# A nanobody against an XRE family transcriptional regulator

The target was an XRE family transcriptional regulator from Enterobacteriaceae, or possibly one domain of it. Its site combined helices and loops, with nonpolar and charged side chains close together.

Target sequence: MNQARLVQARERLTDEGWLTTHEIAMLGGYSTKNVSAQPTRWKAAGKIFSVIKHGVGNVYPRYGLDENYRPLPVMKAILDTFAEHKTAWGLAEWFATSNGLLAGKTPAEMVSTYPANVLQAAEYEVRRLQDGAE

Starting nanobody (VHH): EVQLVESGGGLVQAGGSLGLSCSASGLTSSIKASGWYRQAPGKQREFVARIKKDGKIAYADTVKGRFTISRDNAKNTVYLQMNSLKPEDTAVYYCSSLKSYATQYWGQGTLVTVSS

This is the structural model for those sequences.
Amino acid sequence: MNQARLVQARERLTDEGWLTTHEIAMLGGYSTKNVSAQPTRWKAAGKIFSVIKHGVGNVYPRYGLDENYRPLPVMKAILDTFAEHKTAWGLAEWFATSNGLLAGKTPAEMVSTYPANVLQAAEYEVRRLQDGAE
Amino acid sequence: EVQLVESGGGLVQAGGSLGLSCSASGLTSSIKASGWYRQAPGKQREFVARIKKDGKIAYADTVKGRFTISRDNAKNTVYLQMNSLKPEDTAVYYCSSLKSYATQYWGQGTLVTVSS
């Protein structure tokens, strides 16, 4: 994949449903005094992930946040499972890709309703990556 | 296919009242939450009010006591009654329906202008 196609793919992955720290605070109704610290702290604690969107900076996936714009509990377990096996963009791609263990649905669309199944899909993916490292 | 359409926006004097409505079409399954958000010129979209499937309601501190969110499930309509309006309430008001954490629908917005 050349550079131009990579940039286009990443733009498509993040064209909707990805939020800056400020947007999360405003949409969640948090106090603005500590706005930029909260998602950064959640990320440092492994509770959510972000990607660097060109021209914007850190953006966080809406599907990783609940109705109050706080991290889903299962996200930490999923991110711990992936650990160092995927980059941030690798995670974004995995969540956006049709998954056979999820009946062809994506992890993004399933994580809120079937968190345990998405965690199992993450565990399977890590096993595939470890076995394929031979 | 889900479509959300806001109505009821307009120009109103400070201290006045205005009622917004949001009609949903294509929304056939249960949703997790419905809400109202607003965006003033040059600012980010911000939370105003939310009503969850279980009926629990939350308001932004800046509107608490002045605004009331309600829902009519038979009409697939969400309302925002705005009283004691201030110029600071001037914004485009958007409704939203959260079907899942990956699927959040937005309306096109309705402009509310509060003159002093």

All structures were predicted, and every verdict on binding came from scoring their interfaces, with nothing measured. Residues were numbered sequentially along each chain, without an antibody scheme.

In the starting model, binder framework residues Tyr37, Arg45, Glu46 and Phe47 covered the target's Met26 and Leu27. Two of the binder's variable loops, CDR2 and CDR3, converged around target Glu67. Each design was made from, and compared with, the best one so far, called the working design.

## 1. p.Gln104Tyr

The first mutation put tyrosine in place of CDR3 Gln104, which hydrogen-bonded to target Arg62 and Tyr69. The design scored far below the starting nanobody. It yielded no reliable pose, perhaps because a long, rigid ring fitted poorly beside those two residues.

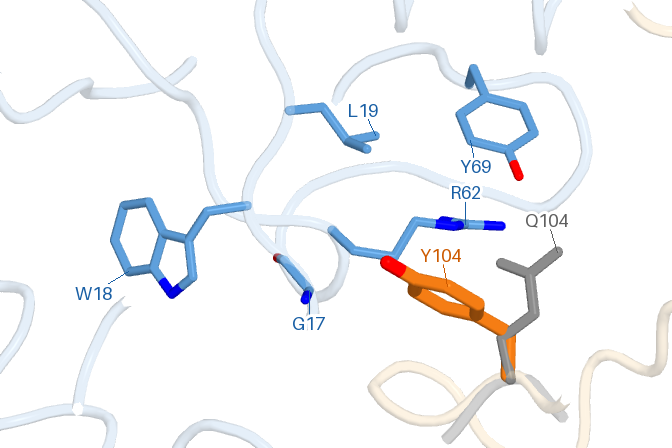
Binder p.Gln104Tyr overlaid on the earlier pose, with the old side chain gray, the new one orange and target residues, including Arg62 and Tyr69, blue. Throughout, dashed lines are the polar contacts of just the one model drawn; the description keeps to bonds found in a majority of the models.

## 2. p.Thr28Val

Binder Thr28, in CDR1, had no consistent contact with the target and was changed to valine. The calculation disfavored this design and left its placement uncertain. Valine trades a hydroxyl for a methyl, but the contacts did not explain the loss.

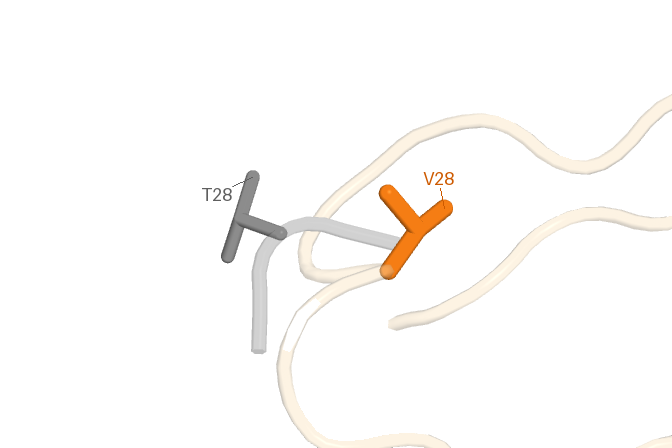
Binder p.Thr28Val overlaid on the earlier pose, with no target residue near enough to draw.

## 3. p.Leu98Pro

Proline replaced CDR3 Leu98, which rested against target Glu67. The result was inferior by the score, and no dependable complex emerged. Proline shortens the side chain and restricts the backbone, either of which could have disturbed the loop's fit.

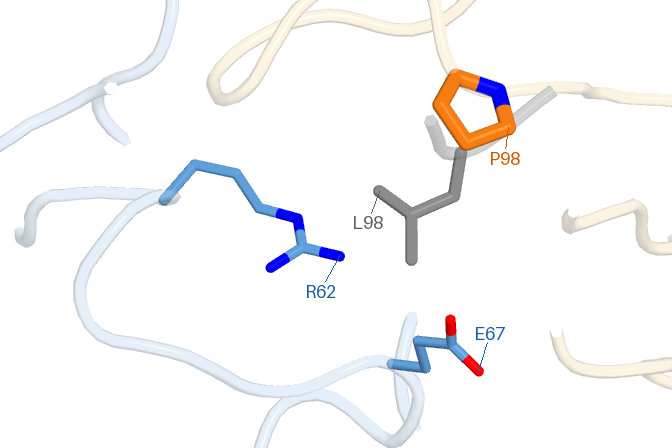
Binder p.Leu98Pro beside target Arg62 and Glu67.

## 4. p.Ser100Thr/p.Tyr101Asp

Two CDR3 neighbors changed together. Ser100 only grazed target Ser112, whereas Tyr101 lay against target Tyr63, Leu65, Asp66, Glu67, Leu72 and Ser112. It also hydrogen-bonded to Glu67 and, backbone to backbone, to Tyr63.

The pair was strongly disfavored by the calculation, and its pose was unresolved. Exchanging a broad ring for a small acid near acidic target residues seemed the likelier cause, although neither mutation was tested alone.

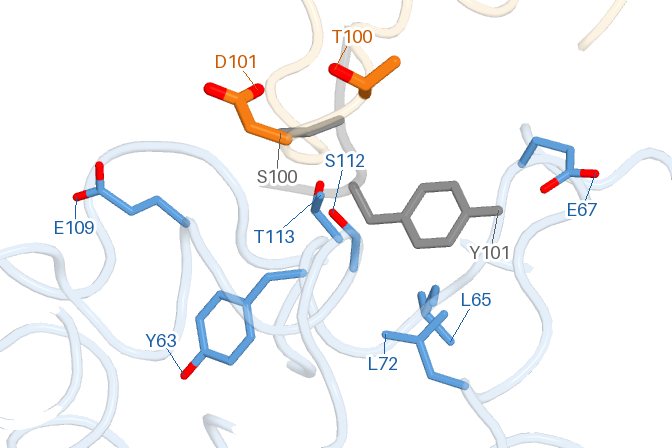
Binder p.Ser100Thr/p.Tyr101Asp overlaid on the earlier pose, near target Tyr63, Glu67, Glu109 and Ser112.

## 5. p.Lys52Arg/p.Tyr101Asp

Aspartate again replaced the extensively packed Tyr101, now with arginine for CDR2 Lys52, which formed a salt bridge with target Glu67. This design scored far below the working design, still the starting nanobody, and could not be placed reliably. Arginine preserved the positive charge, so suspicion fell on the aspartate, without proof.

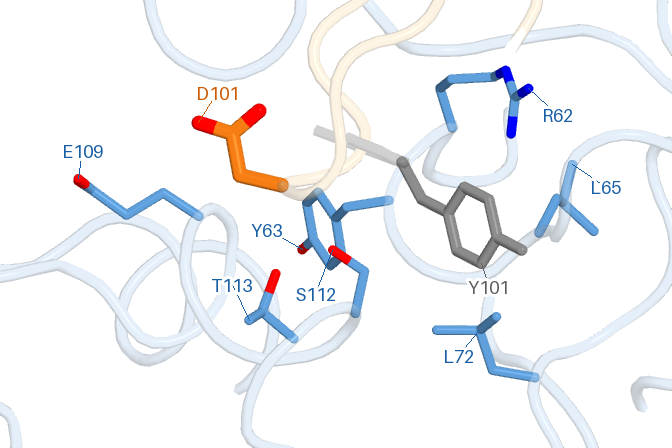
Binder p.Tyr101Asp overlaid on the earlier pose, near target Tyr63, Leu65, Glu109 and Ser112.

## 6. p.Ala58Asn/p.Thr103Lys

Neither Ala58 in CDR2 nor Thr103 in CDR3 engaged the target consistently. With asparagine and lysine in their places, the design scored above the starting nanobody and became the working design.

Binder Lys103 formed a salt bridge with target Glu16, while binder Asn58 just brushed target Asn68. Elsewhere, binder Lys52 lost its salt bridge to target Glu67, and binder Tyr101 its backbone bond to target Tyr63. The new charge pair plausibly helped, but the two mutations were never separated.

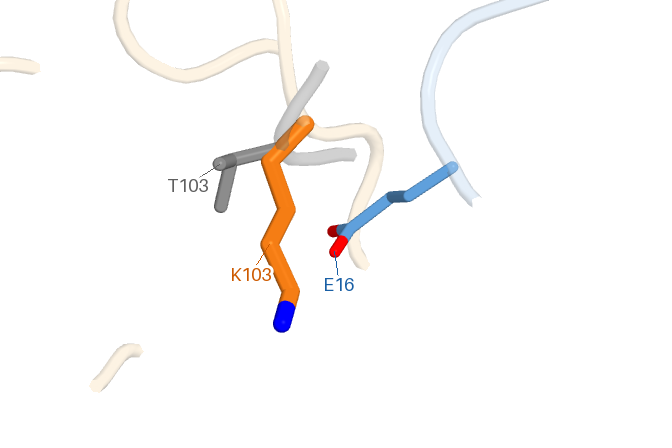
Binder p.Thr103Lys beside target Glu16, with the old binder overlaid on the new pose.

## 7. p.Arg50Gly/p.Leu98Ala

CDR2 Arg50 hydrogen-bonded to target Asn68 and to the backbone of target Leu27 and Glu67, while binder Leu98 now leaned on target Arg62 and Glu67. Cutting them back to glycine and alanine gave a design far inferior by the score. No trustworthy pose remained, probably because polar anchoring and nonpolar packing were removed together.

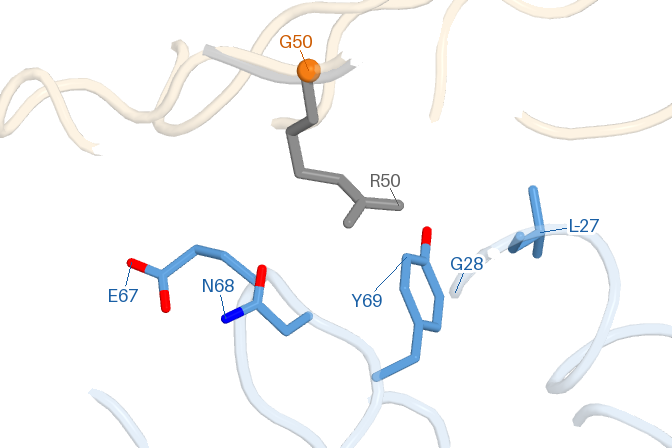
Binder p.Arg50Gly overlaid on the earlier pose, near target Leu27, Glu67 and Asn68.

## 8. p.Leu98Arg

Here the only change was arginine for binder Leu98, next to target Arg62 and Glu67. The calculation heavily disfavored it and settled on no clear arrangement. Although the glutamate offered an opposite charge, crowding or repulsion from target Arg62 may have outweighed that attraction.

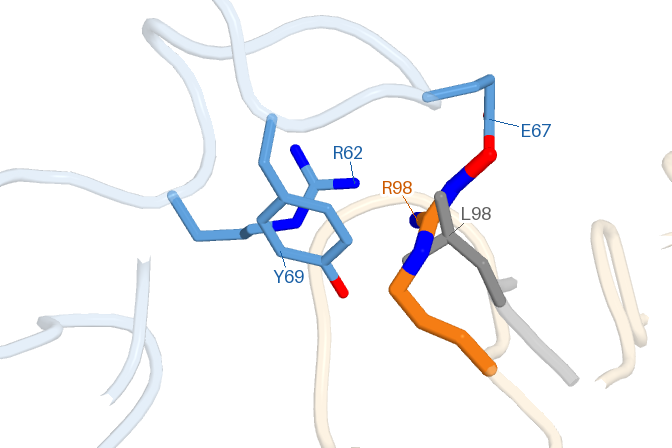
Binder p.Leu98Arg among target Arg62, Glu67 and Tyr69.

## 9. p.Arg50Ile/p.Leu98Tyr

Isoleucine replaced binder Arg50, the hydrogen-bond partner of target Leu27, Glu67 and Asn68, and tyrosine replaced binder Leu98 beside target Arg62. The score fell far below that of the working design, with no credible pose. Isoleucine's side chain cannot make hydrogen bonds, and tyrosine may have been too bulky; either could have been responsible.

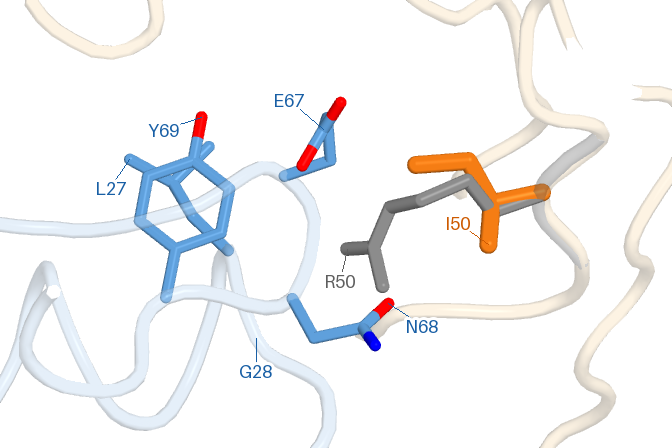
Binder p.Arg50Ile overlaid on the earlier pose, near target Leu27, Glu67, Asn68 and Tyr69.

## 10. p.Tyr101His/p.Gln104Tyr

In the working design, binder Tyr101 touched target Asp66, Glu67 and Ser112 and hydrogen-bonded to Glu67, while binder Gln104 bonded to target Tyr69. Changing them to histidine and tyrosine proved markedly inferior by the score, and new contacts could not be assigned. Tyr104 had already fared badly alone, so the histidine's own effect remained unknown.

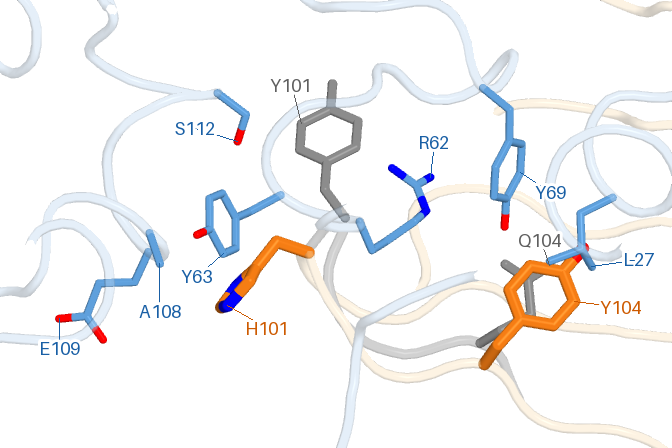
Binder p.Tyr101His/p.Gln104Tyr near target Arg62, Tyr63, Tyr69 and Glu109.

## 11. p.Gln104Ile

Binder Gln104, with its hydrogen bond to target Tyr69, was next changed to isoleucine. The calculation favored this mutation, and it was carried forward.

Ile104 nestled against target Leu27 and Tyr69, and binder Lys32 gained a hydrogen bond to target Ser112. Taken with the tyrosine result, this suggested that compact nonpolar packing suited the position better than either an amide or a large ring.

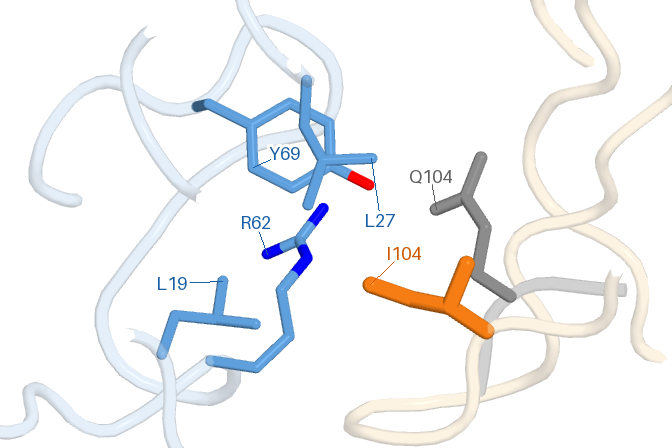
Binder p.Gln104Ile among target Leu19, Leu27, Arg62 and Tyr69.

## 12. p.Ser34Thr/p.Ala102His

CDR1 Ser34, which had no regular target partner, became threonine, and CDR3 Ala102, in glancing contact with target Gly17 and Arg62, became histidine. Superior by the score, this became the working design.

His102 lay against target Glu16 and Gly17, Thr34 still made no lasting contact, and binder Tyr101 lost packing against target Tyr63. The larger histidine probably covered more of the target loop, though an indirect contribution from threonine could not be excluded.

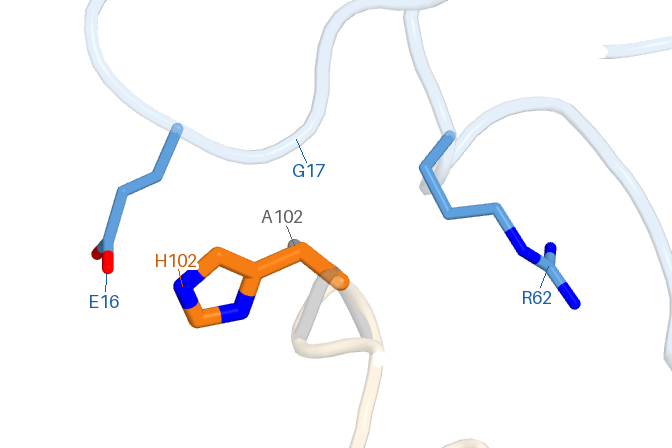
Binder p.Ala102His beside target Glu16, Gly17 and Arg62.

## 13. p.Lys52Arg/p.Tyr101Arg

Binder Lys52 now touched target Glu67 and hydrogen-bonded to target Asn68, while binder Tyr101 rested on target Ala108 and Glu109. With both changed to arginine, the design scored far below the working design.

Arg52 nevertheless formed a salt bridge with target Glu67, Arg101 hydrogen-bonded to target Thr113, and binder Lys32 gained packing against Glu67. These contacts may have been poor compensation for the aromatic ring, but the cost could not be assigned to one mutation.

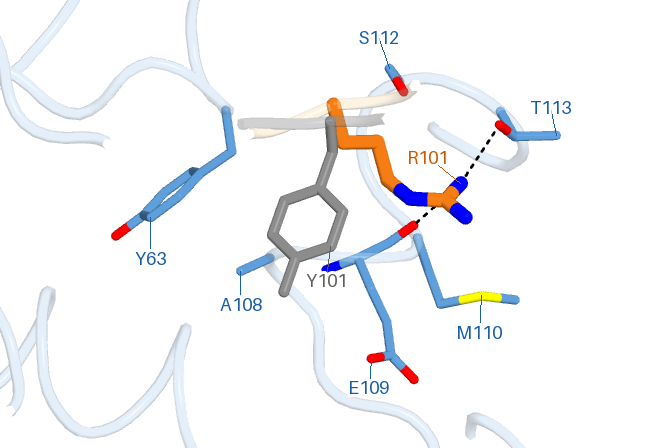
Binder p.Tyr101Arg near target Ala108, Glu109 and Thr113.

## 14. p.Leu98Pro/p.Lys103Arg

Proline replaced binder Leu98, which lay against target Arg62, and arginine replaced binder Lys103, which lay against target Glu16. The combination was disfavored by the calculation.

Pro98 touched target Glu67 and Tyr69 and hydrogen-bonded through its backbone to Arg62, while Arg103 formed a salt bridge with Glu16. Binder Arg50 gained contact with target Gly28, and binder Tyr101 regained its backbone bond to target Tyr63. Binder Lys52 lost its contact with target Glu67 and exchanged its hydrogen bond to target Asn68 for packing. This mixed picture did not explain the outcome, although proline alone had also scored lower.

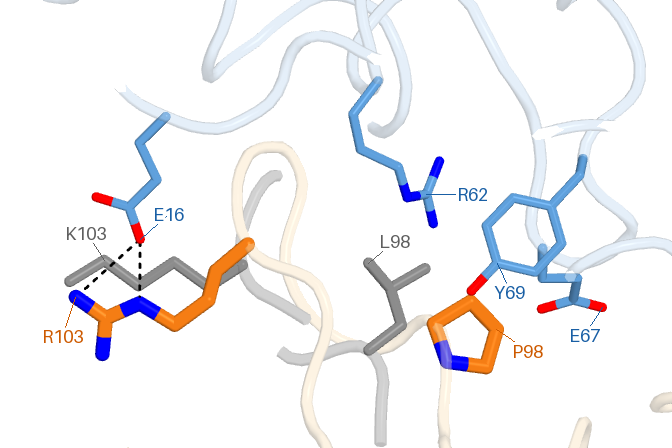
Binder p.Leu98Pro/p.Lys103Arg with target Glu16, Arg62, Glu67 and Tyr69.

## 15. p.Leu98Arg/p.His102Gly

Binder Leu98, beside target Arg62, became arginine, and binder His102, covering target Glu16 and Gly17, became glycine. By the score, the result was greatly inferior, and its pose was indeterminate. The arginine, damaging by itself earlier, may have sufficed, while glycine removed a packing surface and could have loosened CDR3.

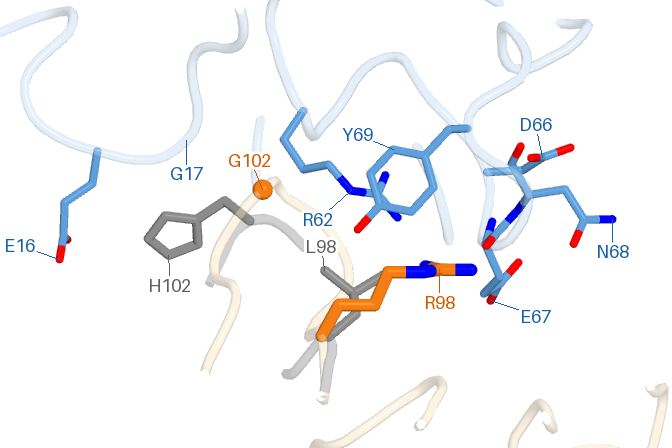
Binder p.Leu98Arg/p.His102Gly overlaid on the earlier pose, near target Glu16, Gly17, Arg62 and Glu67.

## 16. p.Leu98Gln

Glutamine, polar but similar in size, took the place of binder Leu98 against target Arg62. The design scored below the working design.

Gln98 hydrogen-bonded to target Arg62, Tyr69 and the Glu67 backbone, also packing against the latter two residues, and binder Lys32 gained contact with Glu67. However, binder Lys52 lost its bond to target Asn68, and binder Tyr101 left target Ala108. The new bonds may not have repaid these losses and the cost of stripping water from an amide.

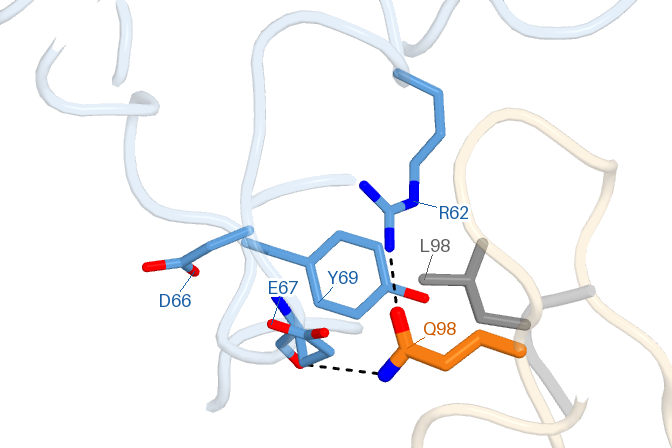
Binder p.Leu98Gln among target Arg62, Asp66, Glu67 and Tyr69.

## 17. p.Lys32Ile

CDR1 Lys32, which only skimmed target Glu67, Ser112 and Thr113, was changed to isoleucine. The calculation disfavored the mutation, and the working design was kept.

Ile32 found no stable partner. Binder His102 gained contact with target Tyr63, but binder Tyr101 came away from target Ala108 and Glu109. The lysine may have helped position CDR3 or supplied useful charge near an acidic surface.

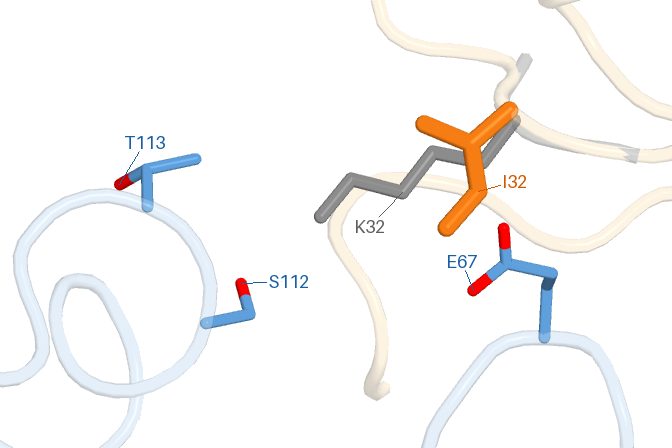
Binder p.Lys32Ile near target Glu67, Ser112 and Thr113.

## The resulting nanobody and the target's preferences

Design 12 was the best overall. Carrying p.Ser34Thr/p.Ala58Asn/p.Ala102His/p.Thr103Lys/p.Gln104Ile, it scored far above the starting nanobody, and its interface was predicted with confidence.

Final sequence: EVQLVESGGGLVQAGGSLGLSCSASGLTSSIKATGWYRQAPGKQREFVARIKKDGKINYADTVKGRFTISRDNAKNTVYLQMNSLKPEDTAVYYCSSLKSYHKIYWGQGTLVTVSS

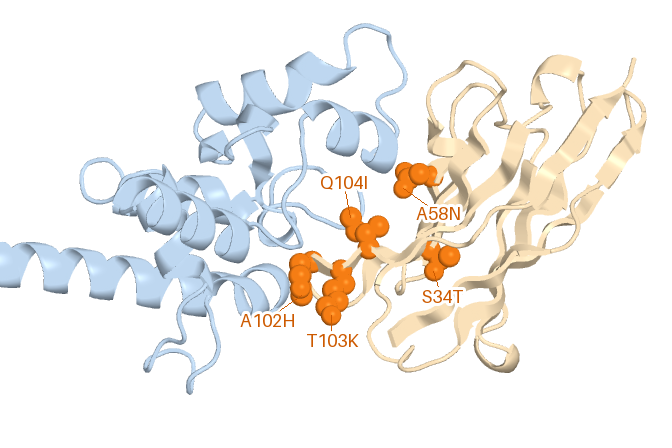
The whole final complex, with the target pale blue, the binder pale orange and side chains that differ from the start as orange spheres.

In this model, binder framework residues Tyr37, Arg45, Phe47 and Trp106 covered the target's Met26, Leu27 and Gly29. Binder Arg50 linked the target's Leu27 and Glu67 backbones and Asn68 through hydrogen bonds, while binder Ala33 and Lys52 lay against Glu67. The predictions favored designs that kept this arginine and the aromatic binder Tyr101, which rested on target Ala108 and Glu109, although neither was mutated alone.

Elsewhere in CDR3, the predictions favored medium-sized aliphatic side chains at two positions: Leu98 against target Arg62, and Ile104 against target Leu19 and Tyr69. They also favored designs with binder His102 and Lys103 facing target Glu16, each introduced alongside another mutation.

On the evidence of single mutations, the predictions favored avoiding proline, glutamine and arginine at binder position 98 and tyrosine at 104, and keeping Thr28 and Lys32 over the nonpolar replacements tried. Extra hydrogen bonds or salt bridges did not by themselves ensure stronger predicted binding.